# Designing a minibinder against a Dolichocephalovirinae tail protein

An exposed β-strand poses a chemical problem. Its backbone offers hydrogen bonds, but water can supply those too, so a binder must also fit the surrounding mixture of polar and nonpolar side chains. Here a 65-residue minibinder meets such a site on a tail protein, possibly a single domain of it, from an unclassified member of the Dolichocephalovirinae. All structures and binding changes come from a prediction model, not from measurement.

Target sequence: MASVIYDSFMQDLATAGLNMDTDTFKVALVTSAYVADKGLHDRFNDITGEVVGTGYTQSGQVSDGTLTLDTALHRLDITFGNVTWAGSTLTARGCVIYKVGATPALSPLVAYVDFGQNVSSTSAAFAVTFSSALRLQN

Starting binder: MEIEEVFIVFRDKKGKKVIKKVKAKSIDEVIKKQEEIYKKYPGPNRAIIKDKDGKKHQNNYVPLP

This is the structural model for those sequences.
């Protein structure tokens, strides 16, 4: 399944439902049971198939958003910090990035990121490094 | 961590899975090797990092959409 930006992310940006600079974001791991629907999934309570495994933190790990405005390229880059689950035994297909709200139903989704395969750890680190940014290009 | 072996799993331009052994002494060096591969072969790649205790650590190097 391909990586997606959730449609609601665009609306939440436009209506000040997200502050990519100051809000708290998390990265949660999901199995292949989760099938992202970029049009219908909009909050963390839509997520099914979250990973269960030793060393996995329920609802994921904090990943700070960082904004870089490049006026020469006329774009805004939004990057996310790397996350690691130490000493983990788990299998994941991908991850979701979301703003931590008061409840899962109040926690806006940003993106689903596919690893391209099922990936497993056994009593070892499972890490995610984001190689690119979400971009607003003018 | 004391790194013994590192392999990077990626797909070539024809979509074929490739497993490449690389030399790296730190996690930062592993990520730099993954970045070099990503620049030539865009798409997710994965490092399998074997330490001296035999544990196999995973780093998923993945693009945001």
């Amino acid at each position: 399944m391909a990586s997606v930006i959730y449609d609601s992310f665009m609306q939440d940006l436009a209506t000040a439902g997200l502050n990519m600079d100051t809000d708290t974001f998390k990265v949660a791991l999901v199995t292949s049971a989760y099938v992202a629907d970029k049009g219908l999934h909009d909050r963390f309570n839509d997520i099914t198939g979250e990973v269960v495994g030793t060393g996995y933190t329920q609802s994921g790990q904090v990943s700070d958003g960082t904004l870089t405005l490049d006026t020469a390229l006329h774009r805004l880059d939004i990057t996310f910090g790397n996350v690691t689950w130490a000493g983990s035994t788990l299998t994941a297909r991908g991850c979701v990035i979301y703003k931590v709200g008061a409840t899962p139903a109040l926690s806006p989704l940003v993106a689903y990121v596919d690893f391209g395969q099922n990936v497993s750890s056994t009593s070892a680190a499972f890490a995610v490094t984001f190689s690119s940014a979400l971009r607003l290009q003018n | 961590m004391e790194i013994e072996e590192v392999f990077i799993v990626f797909r070539d331009k024809k979509g074929k899975k490739v497993i490449k052994k690389v030399k790296a002494k730190s996690i930062d060096e592993v990520i730099k090797k993954q970045e070099e591969i990503y620049k030539k072969y865009p798409g997710p790649n994965r490092a399998i990092i074997k330490d001296k205790d035999g544990k196999k650590h995973q780093n998923n190097y993945v693009p945001l959409p």

The binder's fourth strand pairs with the target's backbone from A125 to S131, and its C-terminal tail lies against a largely nonpolar patch. Each trial makes replacements in the binder and is compared with the baseline, the best design so far.

## Trial 1: I31V and L64F

Binder I31, in the helix, grazes target N82 and T129, while L64, in the tail, rests against target F130, S132, A133 and L134. The pair is predicted to diminish binding.

F64 reaches target F80, I97 and A111, but binder P65 loses target A111 and L134. The larger ring may crowd its neighbor out, although V31, which only brushes target T129, could also contribute.

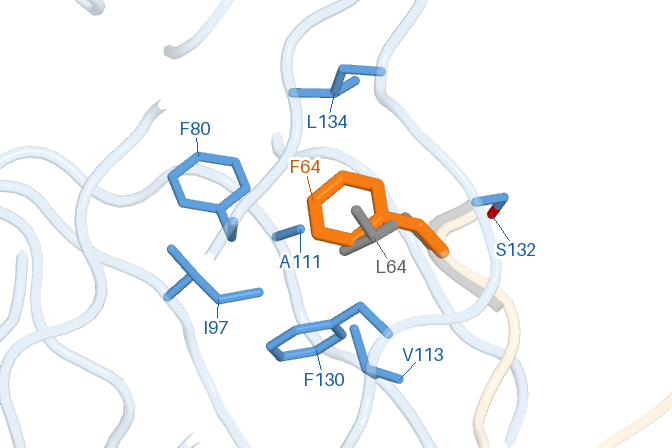
L64F near target F80, I97, A111 and F130, with the old side chain gray, the new one orange and target residues blue. In every panel, a dashed line is a polar contact in that particular model; the description keeps to bonds found in a majority of the models.

## Trial 2: L64Q and P65R

Beside binder L64, the terminal P65 covers target S3, V4, I5, A111 and L134. The calculation strongly disfavors replacing the two.

No reliable bound arrangement emerges. Glutamine and arginine are costly to strip of water, and this patch probably offers little in return.

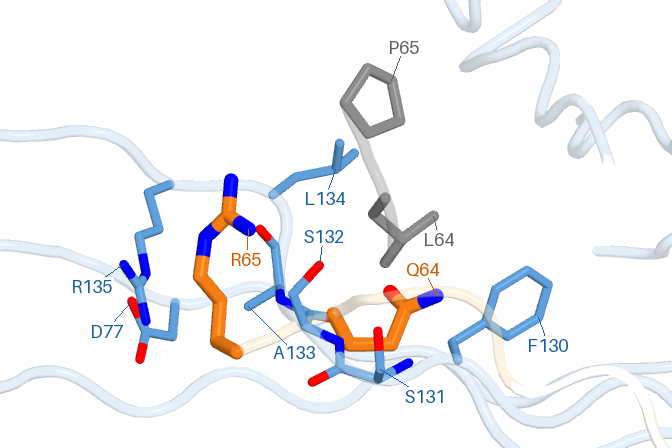
L64Q and P65R overlaid on the baseline pose, near target F130, S132, A133 and L134.

## Trial 3: Q58I and Y61Q

Both positions lie in the binder's pairing strand, where Q58 touches target V119 and Y61 lies across target T129 and S131. These replacements are predicted to boost binding and enter the baseline.

I58 keeps the backbone bonds to target A125 and A127 but leaves V119, and Q61 retains only S131. Binder N60 shifts from target V119 to F126, and L64 gains target F80. Isoleucine's preference for strands may help seat this segment, but neither replacement can be credited alone.

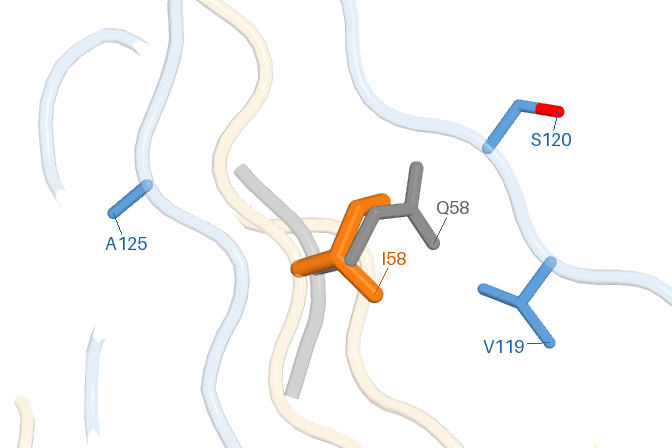
Q58I beside target V119, S120 and A125.

## Trial 4: K55I and P63V

Binder K55 hydrogen-bonds to the backbone of target S123, and P63 lightly touches target V113, S131 and S132. The variant is predicted to diminish binding sharply.

The model cannot place it with confidence. Such sparse contacts hardly explain the loss, though proline's rigid ring may help direct the tail.

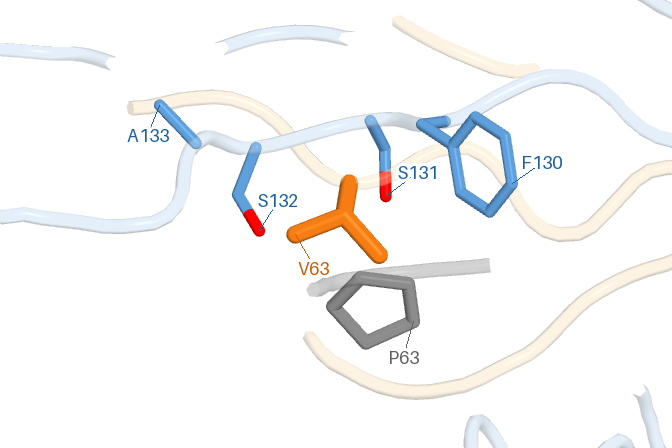
P63V superimposed on the baseline pose, near target F130 to A133.

## Trial 5: R46Y and V62I

Binder R46, in the third strand, hydrogen-bonds to target Q117 and touches V119. In the pairing strand, V62 sits against target V113, F115 and F130. The calculation favors the pair, and both are carried forward.

Y46 gives up the hydrogen bond but stays against target Q117 and V119. I62 keeps valine's contacts and adds target V128, while binder I58 gains target S121 and F126. Isoleucine's extra carbon plausibly fills the nonpolar pocket better, though tyrosine may share the credit.

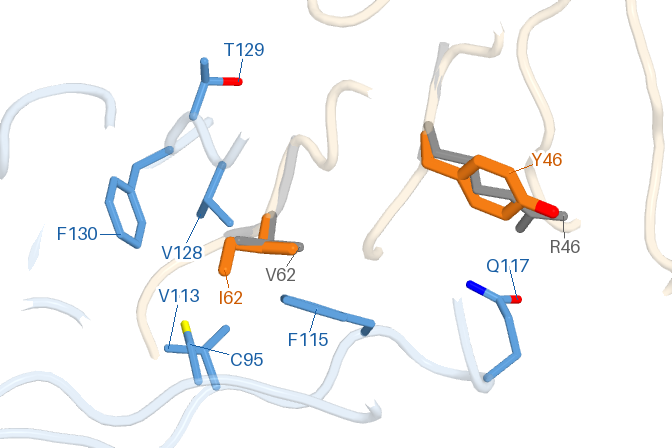
V62I and R46Y with target V113, F115, Q117, V128 and F130.

## Trial 6: I31H and P65R

Binder I31 now rests on target T129, and P65 still covers the patch around target I5 and L134. A large drop in binding is predicted.

The variant has no dependable pose. As in trial 2, a charged arginine at the tail's end is a likely burden, but the polar histidine may matter too.

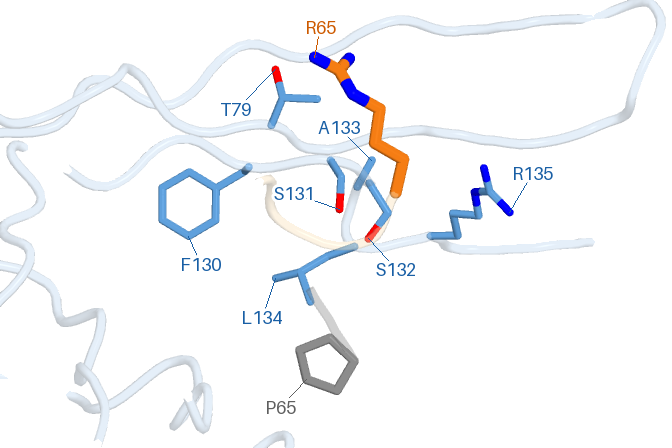
P65R overlaid on the baseline pose, near target F130, S132, L134 and R135.

## Trial 7: Y38R and P44D

Binder Y38 reaches from the helix to target S131, and the loop residue P44 leans on target F115. This combination is heavily disfavored by the calculation.

Its placement on the target is uncertain. Two rings have given way to charges, and aspartate may be a poor neighbor for both target F115 and the acidic D114.

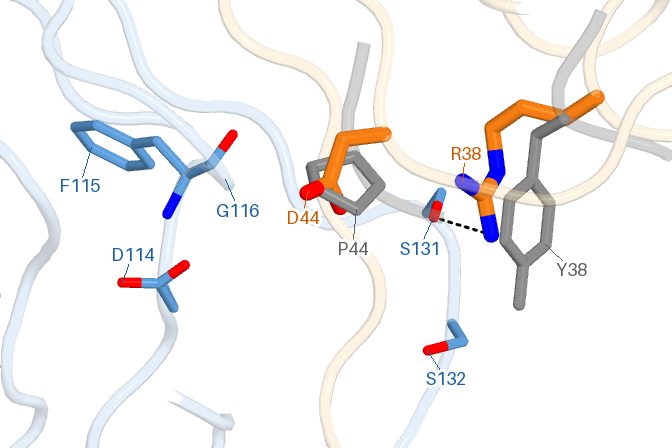
P44D and Y38R with target D114, F115, S131 and S132.

## Trial 8: I62N and L64M

Binder I62 contacts target V113, F115, V128 and F130, while L64 lies against target F80, F130 and S132 to L134. The replacements are predicted to diminish binding greatly.

N62 preserves the backbone bonds but loses target V128 and F130, whereas M64 adds target I97 and V113. A polar amide in a nonpolar pocket is the likelier cause, although methionine is not tested alone.

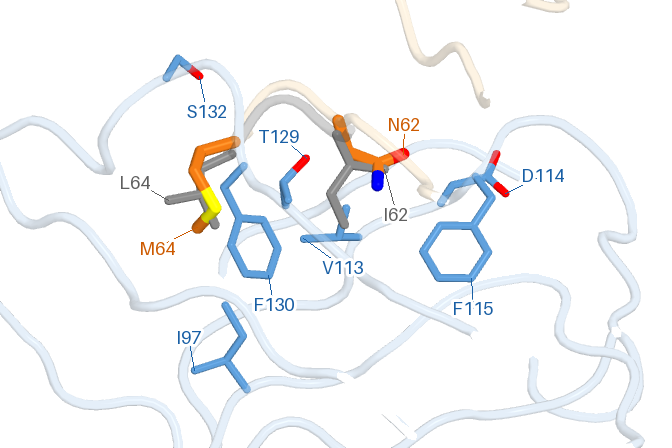
L64M and I62N among target I97, V113, F115 and F130.

## Trial 9: Y38W and K55L

Binder Y38 touches target S131, and K55 now only skims target S123 and A124. The calculation disfavors this variant.

W38 hydrogen-bonds to target S131 and reaches S132, and L55 meets target A124. However, binder I31 loses target T129, and N59 loses its packing against target A127 and T129. Gains at the margins may come at the expense of the central fit.

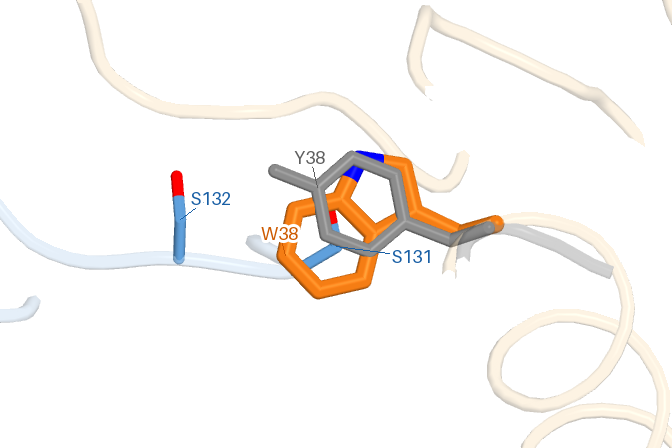
Y38W beside target S131 and S132.

## Trial 10: I62N and P65N

Binder I62 occupies the pocket by target V128 and F130, and P65 sits by target I5, A111 and L134. Predicted binding falls steeply.

No convincing complex forms in the model. Both nonpolar sites now receive amides, which probably lack partners to replace their water.

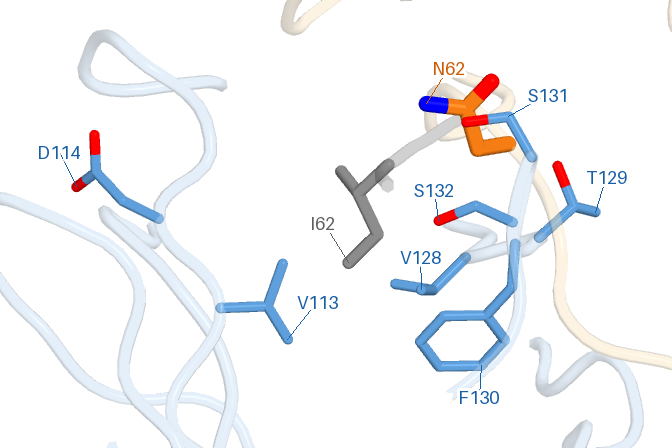
I62N superimposed on the baseline pose, near target V113, V128 and F130.

## Trial 11: Q61Y and P65I

Binder Q61 touches target S131, while P65 spans target S3 to I5, A111 and L134. The pair is strongly disfavored by the calculation.

Y61 regains target T129, but binder Y38 loses target S131. I65 keeps target S3 to I5 while losing A111 and L134. Proline's compact shape may matter as well as its nonpolar character, though the tyrosine complicates that reading.

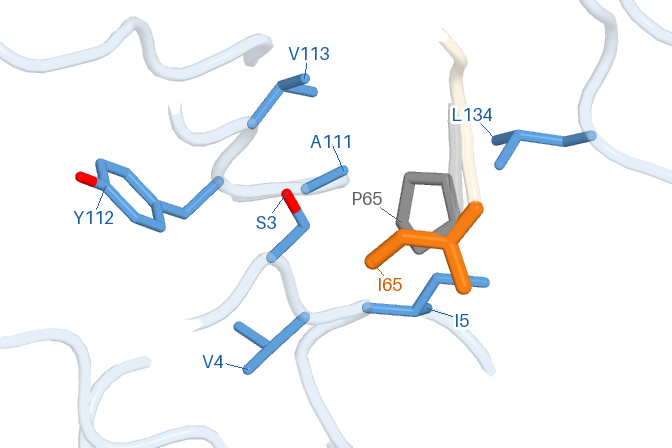
P65I near target S3, V4, I5, A111 and L134.

## Trial 12: I58Q and Q61Y

Binder I58 lies against target S121 and F126, and Q61 against target S131. Restoring the starting residues is predicted to diminish binding.

Q58 trades target S121 for V119, and Y61 again covers target T129, which loses its contact with binder I31 and its hydrogen bond to N59. The result supports trial 3 without separating its replacements. The milder loss also suggests that P65I contributed in trial 11.

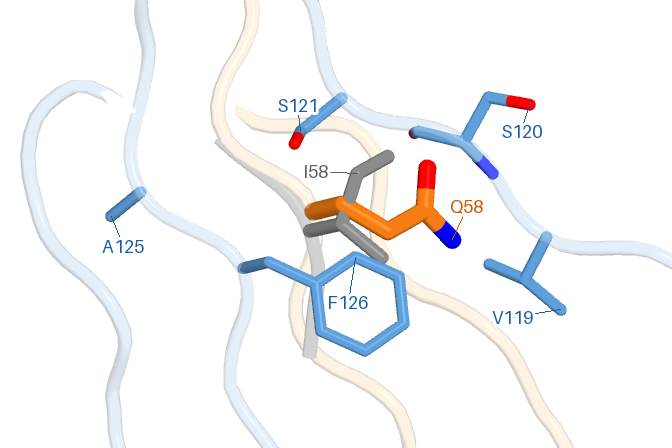
I58Q beside target V119, S121, A125 and F126.

## Trial 13: P63Y and L64D

Binder P63 makes glancing contact with target V113, S131 and S132, while L64 nestles among target F80, F130 and L134. The calculation disfavors the change by a wide margin.

No trustworthy pose results. Burying aspartate's charge there would be expensive, and losing proline may also loosen the tail.

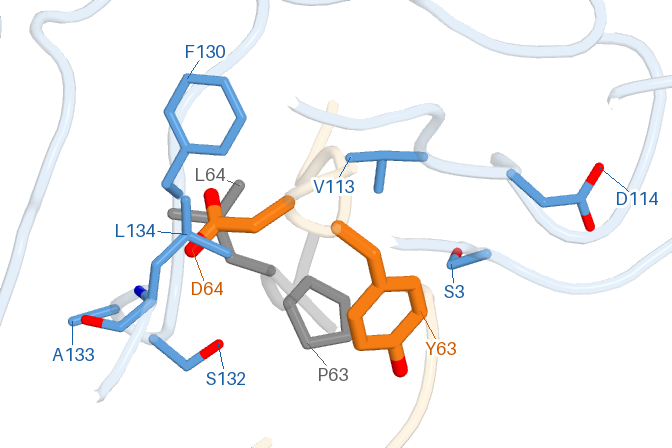
L64D and P63Y overlaid on the baseline pose, near target V113, F130 and L134.

## Trial 14: K17Y and K55T

Both binder lysines are peripheral: K17, in the second strand, grazes target Q117, and K55 grazes target S123 and A124. Their replacement is predicted to diminish binding markedly.

The model finds no secure placement, a result these faint contacts do not explain.

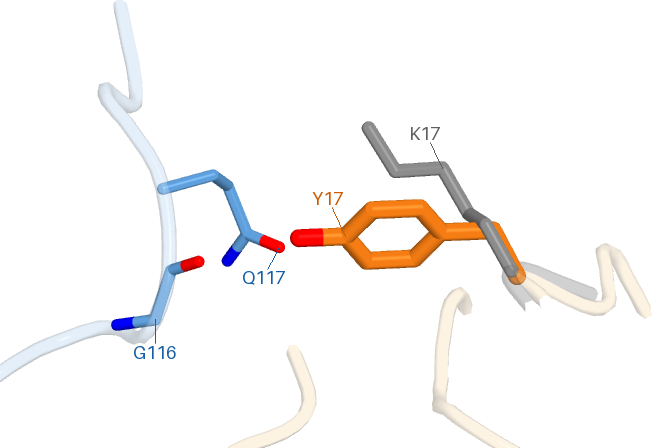
K17Y superimposed on the baseline pose, near target G116 and Q117.

## Trial 15: L64N and P65E

Together, binder L64 and P65 cover target I5, F80, A111, F130 and L134. The calculation strongly disfavors the new tail.

Again the bound arrangement is unresolved. With both acidic and basic tails faring poorly, the likely problem is lost nonpolar packing rather than the sign of the charge.

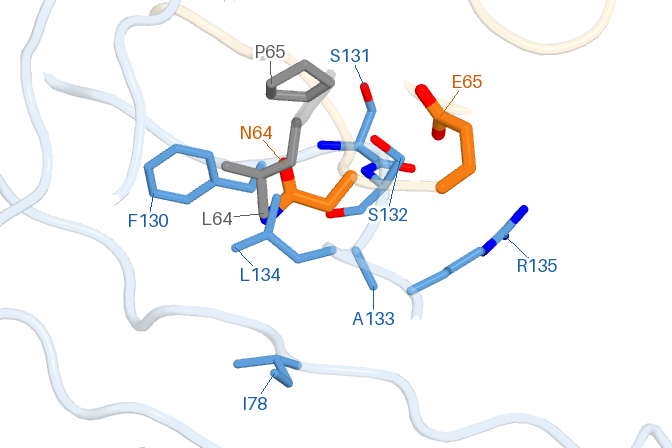
L64N and P65E overlaid on the baseline pose, near target I78, F130 and L134.

## Trial 16: K17E and N59F

Binder K17 brushes target Q117. In the pairing strand, N59 touches target A127 and hydrogen-bonds to T129. The pair is predicted to boost binding and joins the baseline.

E17 has no persistent target contact. F59 keeps target A127 but loses T129, while binder N60 gains a backbone bond to that threonine. Phenylalanine may suit the strand better, but the same bond appears in the disfavored trials 8 and 9, so it cannot alone explain the gain. The charge reversal at position 17 may also contribute.

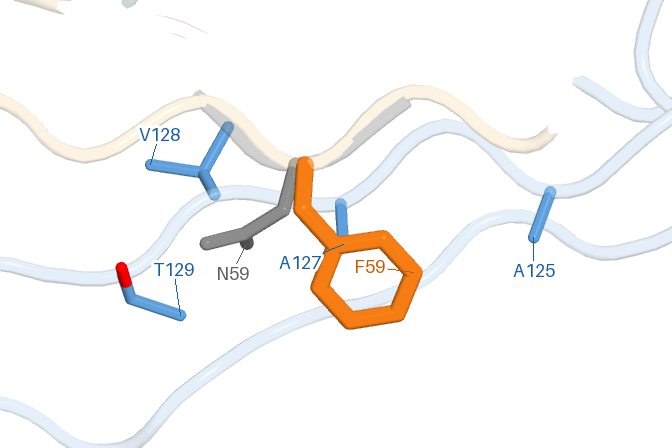
N59F beside target A125, A127, V128 and T129.

## What this target wants from a binder

The best design comes from trial 16. It carries K17E, R46Y, Q58I, N59F, Y61Q and V62I, and is predicted to bind far better than the start, with a confidently modelled interface.

Final binder: MEIEEVFIVFRDKKGKEVIKKVKAKSIDEVIKKQEEIYKKYPGPNYAIIKDKDGKKHIFNQIPLP

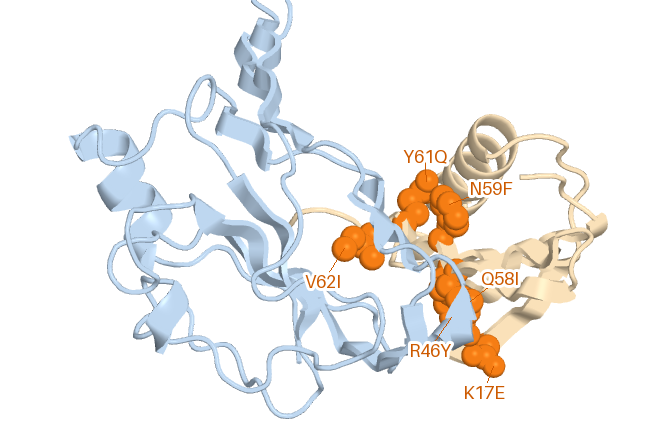
The final complex, with the target pale blue, the binder pale orange and side chains that differ from the start as orange spheres.

The predictions favor a strand whose positions 58, 60 and 62 pair with the target's backbone from A125 to S131. They favor a branched nonpolar side chain at binder position 62, facing target V113, F115, V128 and F130, and leucine and proline at 64 and 65, covering the patch around target L134. Around this core they favor I58 with Q61, Y46 with I62, and E17 with F59, each supported only as a pair.

The calculation disfavors every variant with a polar or charged residue at binder position 62, 64 or 65, and even the nonpolar alternatives tried in the tail bring no gain. Y38, P44, K55 and P63 are best retained on this paired evidence. Extra contacts at one position are a poor guide when neighboring residues lose theirs.